# Nanobody edits against a CENP-V/GFA domain-containing protein

Target, a CENP-V/GFA domain-containing protein from leotiomyceta: MEGECLCKAVAVKVNDDNLFGEQRRGHLCHCNNCRKVAGGIFGTNLTIEEEKVEFPKGKDNIKVYSDPDTLSGTPVKRYFCQTCGVPIMSITPIFKGKIILKLGLYPKVPVPEWESFAERRQRWETPFEGTIQYKTKSFGEKLPGSPEKAEKVQFQQ

Starting nanobody, numbered sequentially along the chain: EVQLVESGGGLVQPGGSLRLSCAASGVTSSNYLMGWFRQAPGKGREFVATHTRYNGKDRTNYADSVKGRFTISRDNAGNSVYLQMNSLRAEDTAVYYCLFFDFRSSALFGDGFYWGQGTQVTVSS

The predicted pose of the binder on its target:
Amino acid sequence: MEGECLCKAVAVKVNDDNLFGEQRRGHLCHCNNCRKVAGGIFGTNLTIEEEKVEFPKGKDNIKVYSDPDTLSGTPVKRYFCQTCGVPIMSITPIFKGKIILKLGLYPKVPVPEWESFAERRQRWETPFEGTIQYKTKSFGEKLPGSPEKAEKVQFQQ
Amino acid sequence: EVQLVESGGGLVQPGGSLRLSCAASGVTSSNYLMGWFRQAPGKGREFVATHTRYNGKDRTNYADSVKGRFTISRDNAGNSVYLQMNSLRAEDTAVYYCLFFDFRSSALFGDGFYWGQGTQVTVSS
């Protein structure tokens, strides 16, 4: 799948045949920093191997903010287009060899498999159907009623 | 290139103490984080403690599970950090990894954070 920033100076290509099948890898994050980065009520993420990601255009137009202040205590490098400010990706040391892509760049987005920091969801939101609900960190404690595995959405595109 | 050497791990009884050391070489930045993460068998790597120096200001941060028992410190002149671990418990048993994270963004991918090889801490009676 291929996406671009708002001003179209940066393009990103993801080379994975399974993103719209059984290994979707998409996930949402409700922590405050992800909301600020997204400019929305949650961050939309794809965590994927760095070797599967290419920059057909505008790699030199990417700037980084090194964020020391995360809820996990782990530092994060946050990358964005220096022209339009659109978030591109994040890199964190605990996911060695992986990139956390920001899914707003792509016309078609994989159905998310889990939500992290789900306890911070706005009270007027509902959980996305079939996602694993982690209270805080991904792969940690789940909220009551969370499914054990991500479910398929029967009308997924 | 930054290289990290951890030391100070070992076997200790519950309630005992250990002091971990991490020396960084090849550091060219004055704006960096150093810290400790740990990995118990069958678990992911988890945050323990960090010391951040950014724009002349120092900040420490601790995981809730170690607050009041562990103290991170840094030497005044060097690029070394220490983790004083007191009142050790069986659940503190893990491989402890030193992390170095450079706030200077000189590279797009991969570079700017470095892990040590780890030092084993075993808490057993």

All structures and changes in binding described here were computed, not measured experimentally.

## Step 1: T50E and F103E

Binder Thr50, in CDR2, only grazed target Gly73. Phe103, in CDR3, packed against target Ser66 and Pro68 and made a backbone hydrogen bond to Ser66. With glutamate at both positions, predicted affinity decreased sharply, and no reliable pose was obtained. Losing the ring on Pro68 or burying new charges could have been responsible. The starting design remained the running best.

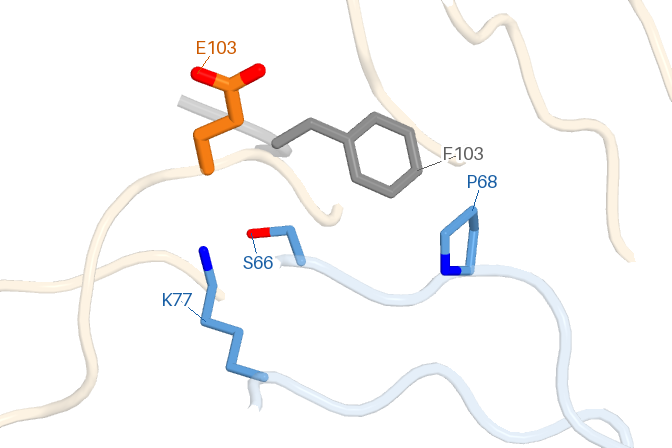
F103E beside target Ser66, Pro68 and Lys77, with the old side chain gray, the new one orange and the target residues blue. Here and below, any dashes link polar atoms that lie close in one sampled model; the description keeps to bonds found in a majority of the models.

## Step 2: L99F and D111W

In CDR3, Leu99 rested on target Pro75 and Pro93, while Asp111 formed a backbone hydrogen bond with target Lys77. Placing aromatic residues at both sites was predicted to destabilize the complex greatly, and the pair was discarded. The binder could not be placed with confidence, perhaps because one or both rings lacked room.

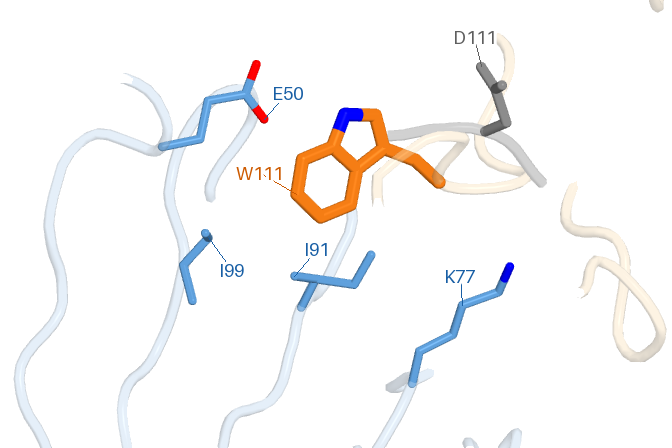
D111W with target Glu50, Lys77, Ile91 and Ile99.

## Step 3: D102L and F113V

CDR3 Asp102 lay in marginal contact with target Ser66 and Lys77, and Phe113 covered target Ile91, Thr92 and Pro93. Predicted affinity was essentially unchanged, so the starting design was kept.

Leu102 made a backbone hydrogen bond to Lys77, and Val113 packed on Lys77 and Pro93. In the framework, Phe47 lost its packing on target Ser72, and Trp115 its hydrogen bond to the Pro93 backbone. Gains and losses may have cancelled.

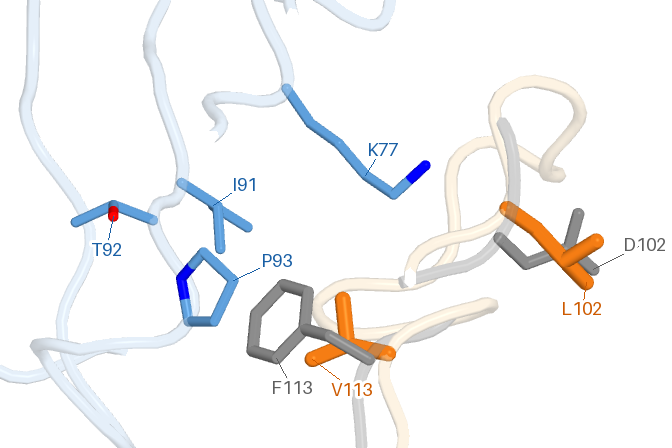
F113V and D102L with target Lys77, Ile91, Thr92 and Pro93.

## Step 4: D111E and F113L

These edits lengthened the acidic residue whose backbone bonded to target Lys77 and replaced the ring lying over target Ile91, Thr92 and Pro93 with leucine. Predicted affinity was far lower, and neither was retained. No dependable pose emerged to explain why two chemically modest edits cost so much.

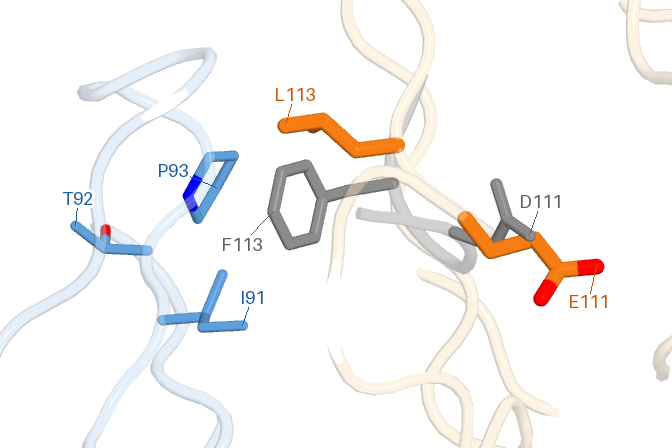
F113L and D111E with target Ile91, Thr92 and Pro93.

## Step 5: F101L

CDR3 Phe101 packed against target Ser66, Pro75 and Lys77. Leucine here was expected neither to help nor to hurt, and the running best stayed the same.

Leu101 kept Pro75 and Lys77 but no longer reached Ser66. Binder Ser105 gained a backbone hydrogen bond to Lys77, while Phe109 left target Ile91 and Trp115 lost its bond to target Pro93. A smaller hydrophobic side chain apparently sufficed in this design.

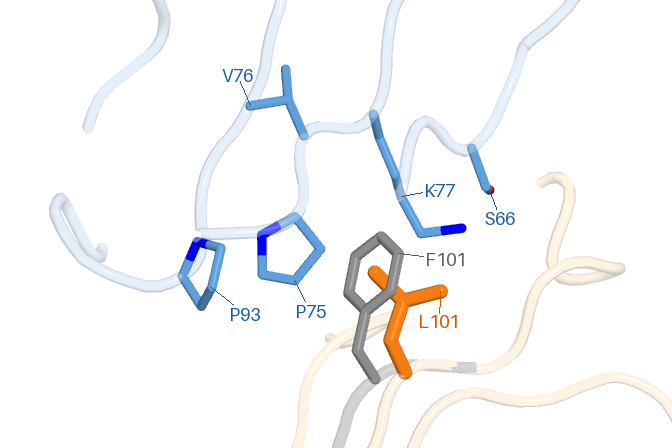
F101L with target Ser66, Pro75, Val76, Lys77 and Pro93.

## Step 6: S105W and F109D

Within CDR3, Ser105 just brushed target Val64, whereas Phe109 sat against target Phe55, Lys59, Met89, Ile91 and Ile99. The pair caused a large decrease in predicted affinity and was dropped.

The modelled pose was unreliable. A carboxylate would be costly to bury in the largely hydrophobic patch that Phe109 had occupied, although the bulk of Trp105 could also have interfered.

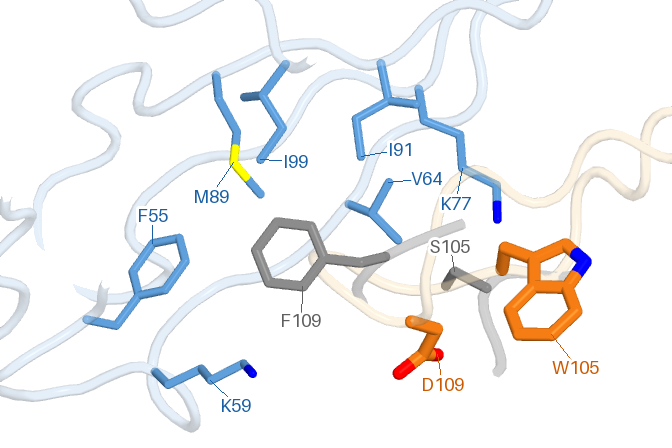
F109D and S105W, laid onto the earlier design's pose, with target Phe55, Lys59, Val64, Lys77, Met89, Ile91 and Ile99.

## Step 7: A107S and D111P

CDR3 Ala107 made only glancing contact with target Lys77 and Tyr79, and Asp111 held its backbone hydrogen bond to Lys77. Predicted affinity increased, and this variant became the running best.

Neither Ser107 nor Pro111 touched the target consistently, so direct contacts did not explain the gain. Proline restricts backbone motion and may have favored a suitable CDR3 shape, but its effect was not separated from that of the serine.

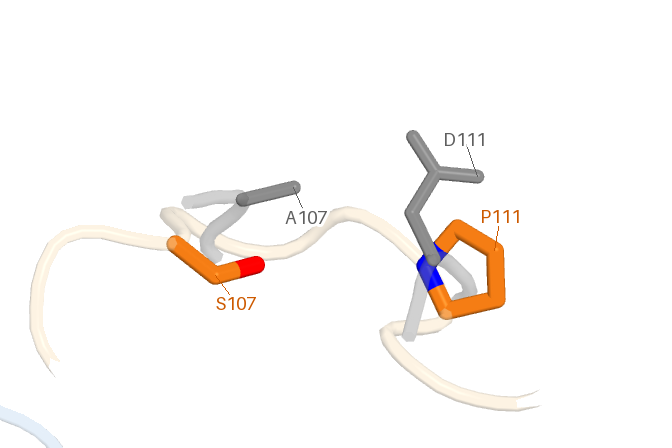
A107S and D111P, with no target residue close enough to be drawn.

## Step 8: S106T, L108I and G110N

In the new running best, CDR3 Ser106 and Gly110 had no persistent target contacts, and Leu108 made a backbone hydrogen bond to target Tyr79. Together, the edits were predicted to stabilize the complex, and all three were carried forward.

Thr106 packed on target Val64, and Ile108 settled against target Phe55, Lys59, Tyr79 and Met89. Asn110 made no steady contact. The β-branched threonine and isoleucine may have fitted this largely nonpolar surface better, though no single edit could be credited.

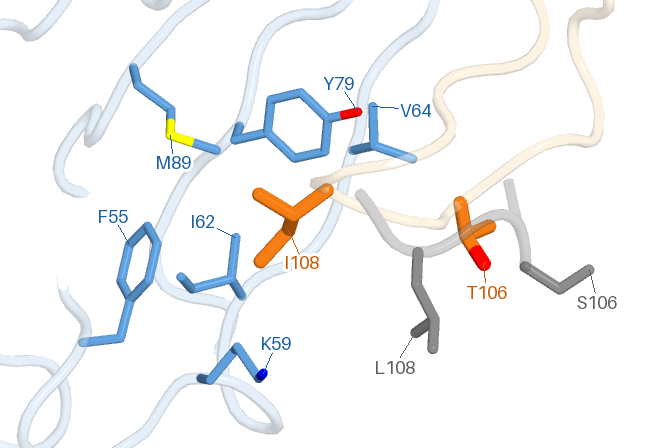
L108I and S106T, with the old binder laid onto the new pose, near target Phe55, Lys59, Ile62, Val64, Tyr79 and Met89.

## Step 9: L33G

Leu33, in CDR1, packed on target Pro68 and Pro75. Removing its side chain gave a higher predicted affinity, and the edit joined the running best.

Gly33 had no lasting contact, but the interface shifted around it. Binder Thr50 gained a hydrogen bond to the backbone of target Ser72, Thr52 packed on target Gly73, and framework Asn61 packed on Ser72. Binder Phe47 left Gly73, Leu99 left Pro75, and the salt bridge from binder Arg59 to target Asp69 disappeared. The leucine may have acted as a spacer, keeping CDR2 from settling against the target's Ser72–Gly73 loop.

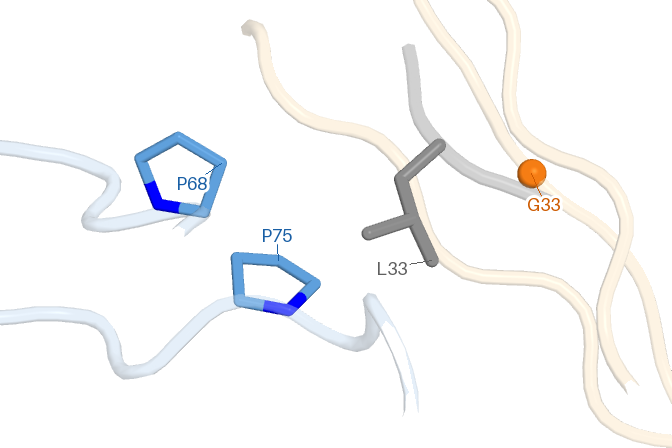
L33G with target Pro68 and Pro75.

## Step 10: F101W and S105Y

Binder Phe101 now lay along target Gly73, Thr74 and Pro75, and Ser105 made a backbone hydrogen bond to target Lys77. Enlarging both residues was expected to hurt binding, so the step 9 design was kept.

Trp101 reached the same residues as phenylalanine had. Tyr105 lost the hydrogen bond and only skimmed target Val64, and binder Thr106 no longer packed there. This suggested that bulk at position 105 disturbed the loop, although a cost from Trp101 could not be excluded.

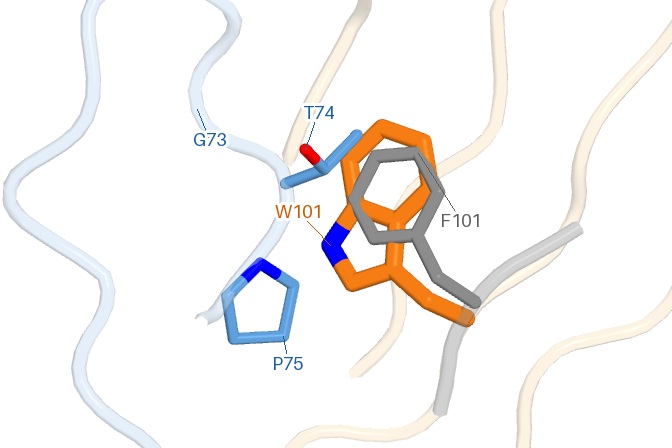
F101W with target Gly73, Thr74 and Pro75.

## Step 11: F113M

Binder Phe113 spanned target Pro75, Lys77, Ile91, Thr92 and Pro93. With methionine in its place, predicted affinity was lower, and the edit was not adopted.

Met113 retained Pro75, Lys77 and Pro93 but lost Ile91 and Thr92. Binder Trp115 gained packing on target Lys96 and lost its hydrogen bond to the Pro93 backbone. The flat ring probably covered this surface better than a flexible chain. Similar losses had been tolerated in step 3, so their cost may have depended on the surrounding sequence.

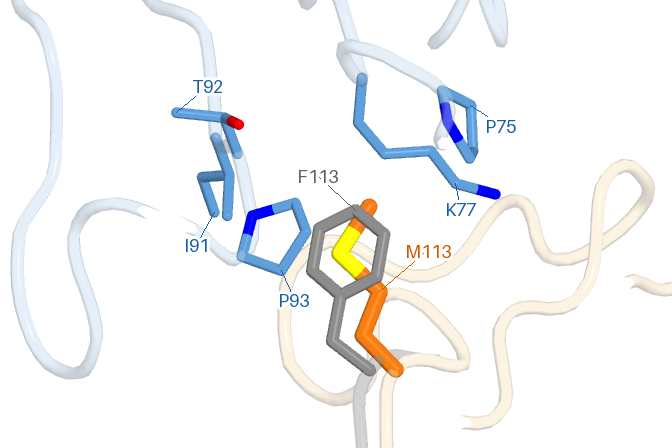
F113M with target Pro75, Lys77, Ile91, Thr92 and Pro93.

## Step 12: Y54W, R104D and S105G

CDR2 Tyr54 lightly touched target Ser66 and Pro68. CDR3 Arg104 grazed target Lys77, to which Ser105 was hydrogen bonded through the backbone. These edits left predicted affinity about level and were not carried forward.

Trp54 made no regular contact, Asp104 remained marginal, and binder Phe103 lost its packing on Pro68. Gly105 preserved the bond to Lys77, consistent with an interaction that needed no side chain.

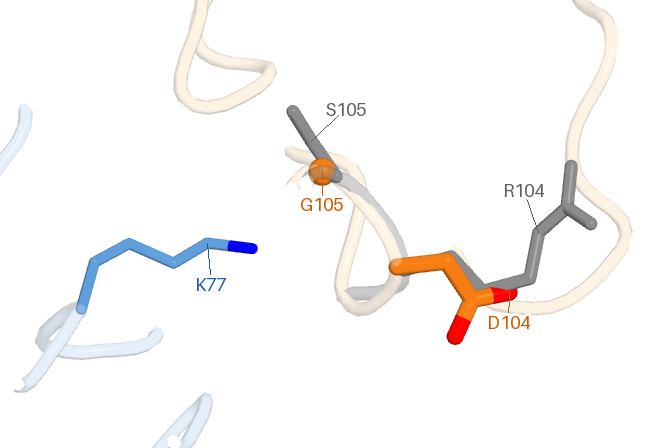
S105G and R104D with target Lys77.

## Step 13: R104K

Binder Arg104, in slight contact with target Lys77, was exchanged for another basic residue. No appreciable change in affinity was predicted, and arginine stayed. Lys104 only brushed target Ser66 and Lys77. Together with the charge reversal in step 12, this suggested that the side chain contributed little.

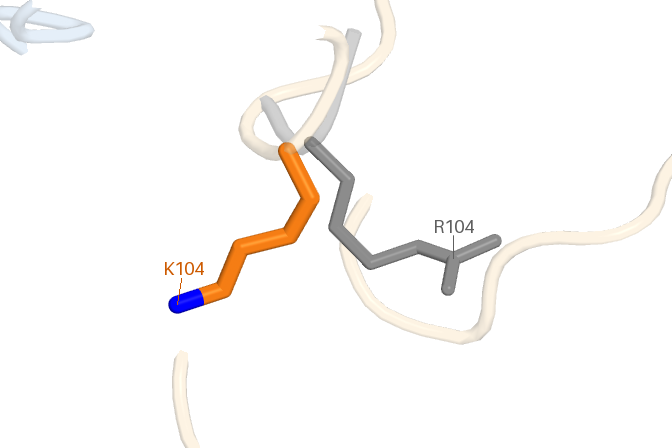
R104K, with no target residue near enough to be shown.

## Step 14: T50D and F113V

Binder Thr50 was hydrogen bonded to the backbone of target Ser72, and Phe113 packed on target Pro75, Lys77 and Ile91 through Pro93. The edits were predicted to destabilize the complex severely and were set aside.

No trustworthy pose was found. Valine had been tolerated alongside D102L in step 3, which cast suspicion on Asp50, a charge placed against the target backbone. However, step 11 had shown that this running best was also sensitive at position 113.

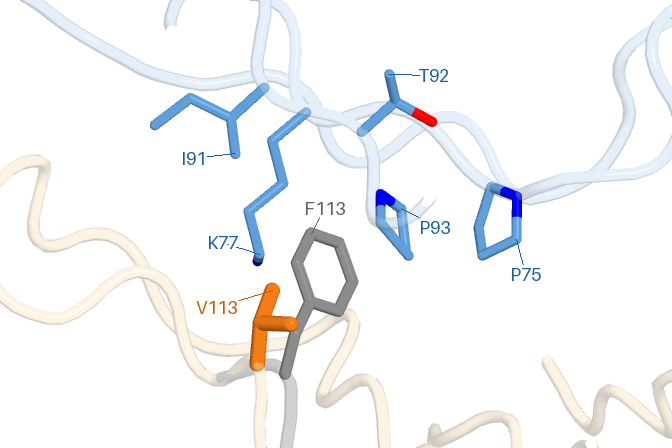
F113V with target Pro75, Lys77, Ile91, Thr92 and Pro93.

## Step 15: L99Y and I108V

Binder Leu99 packed on target Pro93, and Ile108 on target Phe55, Lys59, Ile62, Tyr79 and Met89. Predicted affinity decreased steeply, leaving the running best in place.

Val108 kept all of isoleucine's partners. Tyr99 left Pro93 to pack on and hydrogen bond with target Thr74, while framework Phe37 lost its own contact with Thr74. The ring may have displaced Phe37, in keeping with the possible crowding in step 2, though looser packing by valine could have contributed.

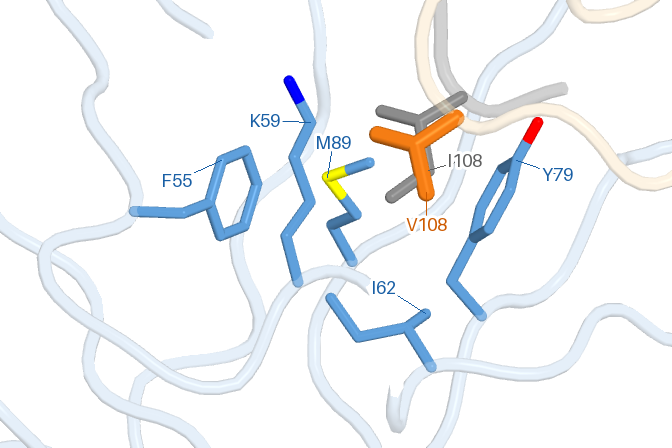
I108V with target Phe55, Lys59, Ile62, Tyr79 and Met89.

## Step 16: F101N, S105Q and F113N

Binder Phe101 covered target Gly73 through Pro75, Ser105 bonded through the backbone to target Lys77, and Phe113 covered Pro75, Lys77 and Ile91 through Pro93. Amide side chains at all three sites were expected to hurt binding greatly, and none was kept.

The prediction gave no credible pose. Removing both rings probably left the target's proline-containing surface without hydrophobic partners, and glutamine may have added unwelcome bulk.

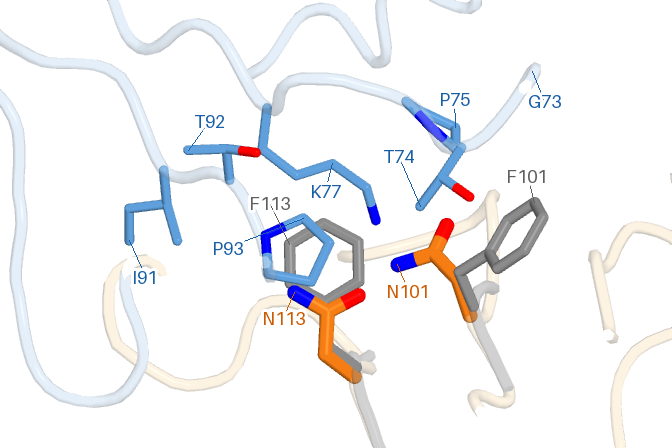
F113N and F101N with target Gly73, Thr74, Pro75, Lys77, Ile91, Thr92 and Pro93.

## The final design

The step 9 design was the best overall, carrying L33G, S106T, A107S, L108I, G110N and D111P. Its predicted affinity was far higher than that of the starting nanobody, and its interface was modelled with moderate confidence.

Final sequence: EVQLVESGGGLVQPGGSLRLSCAASGVTSSNYGMGWFRQAPGKGREFVATHTRYNGKDRTNYADSVKGRFTISRDNAGNSVYLQMNSLRAEDTAVYYCLFFDFRSTSIFNPGFYWGQGTQVTVSS

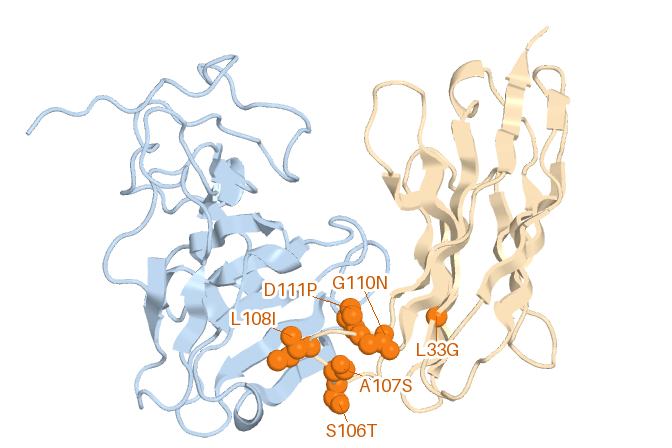
The whole final complex, with the target pale blue, the binder pale orange and the side chains that differ from the start as orange spheres.

## What this target wants from a binder

The predictions favored an interface carried mainly by hydrophobic CDR3 residues. Phe113 suited the surface from target Pro75 to Pro93, Phe101 covered target Gly73 through Pro75, and Phe103 lay on target Pro68 and Pro75. Leucine was tolerated at 101 in the starting design. Leu99 met target Pro93, Ile108 filled the patch around target Phe55, Ile62, Tyr79 and Met89, and Thr106 rested on target Val64. Framework Phe37, Phe47 and Trp115 added packing.

Backbone hydrogen bonds completed this surface, linking binder positions 102, 103, 105 and 111 to target Lys77, and Ser107 to target Tyr79. The favored design had proline at 111 and a small residue at 105. Glycine at 33 apparently let the small, neutral Thr50 and Thr52 reach target Ser72 and Gly73, while position 104 accepted either charge.

The predictions argued against methionine at 113 and, less certainly, other replacements of that ring. Acidic residues at 50, 103 or 109, aromatic residues at 99, bulky residues at 105 and asparagine at 101 also appeared best avoided, although each was tested only in combination with other edits.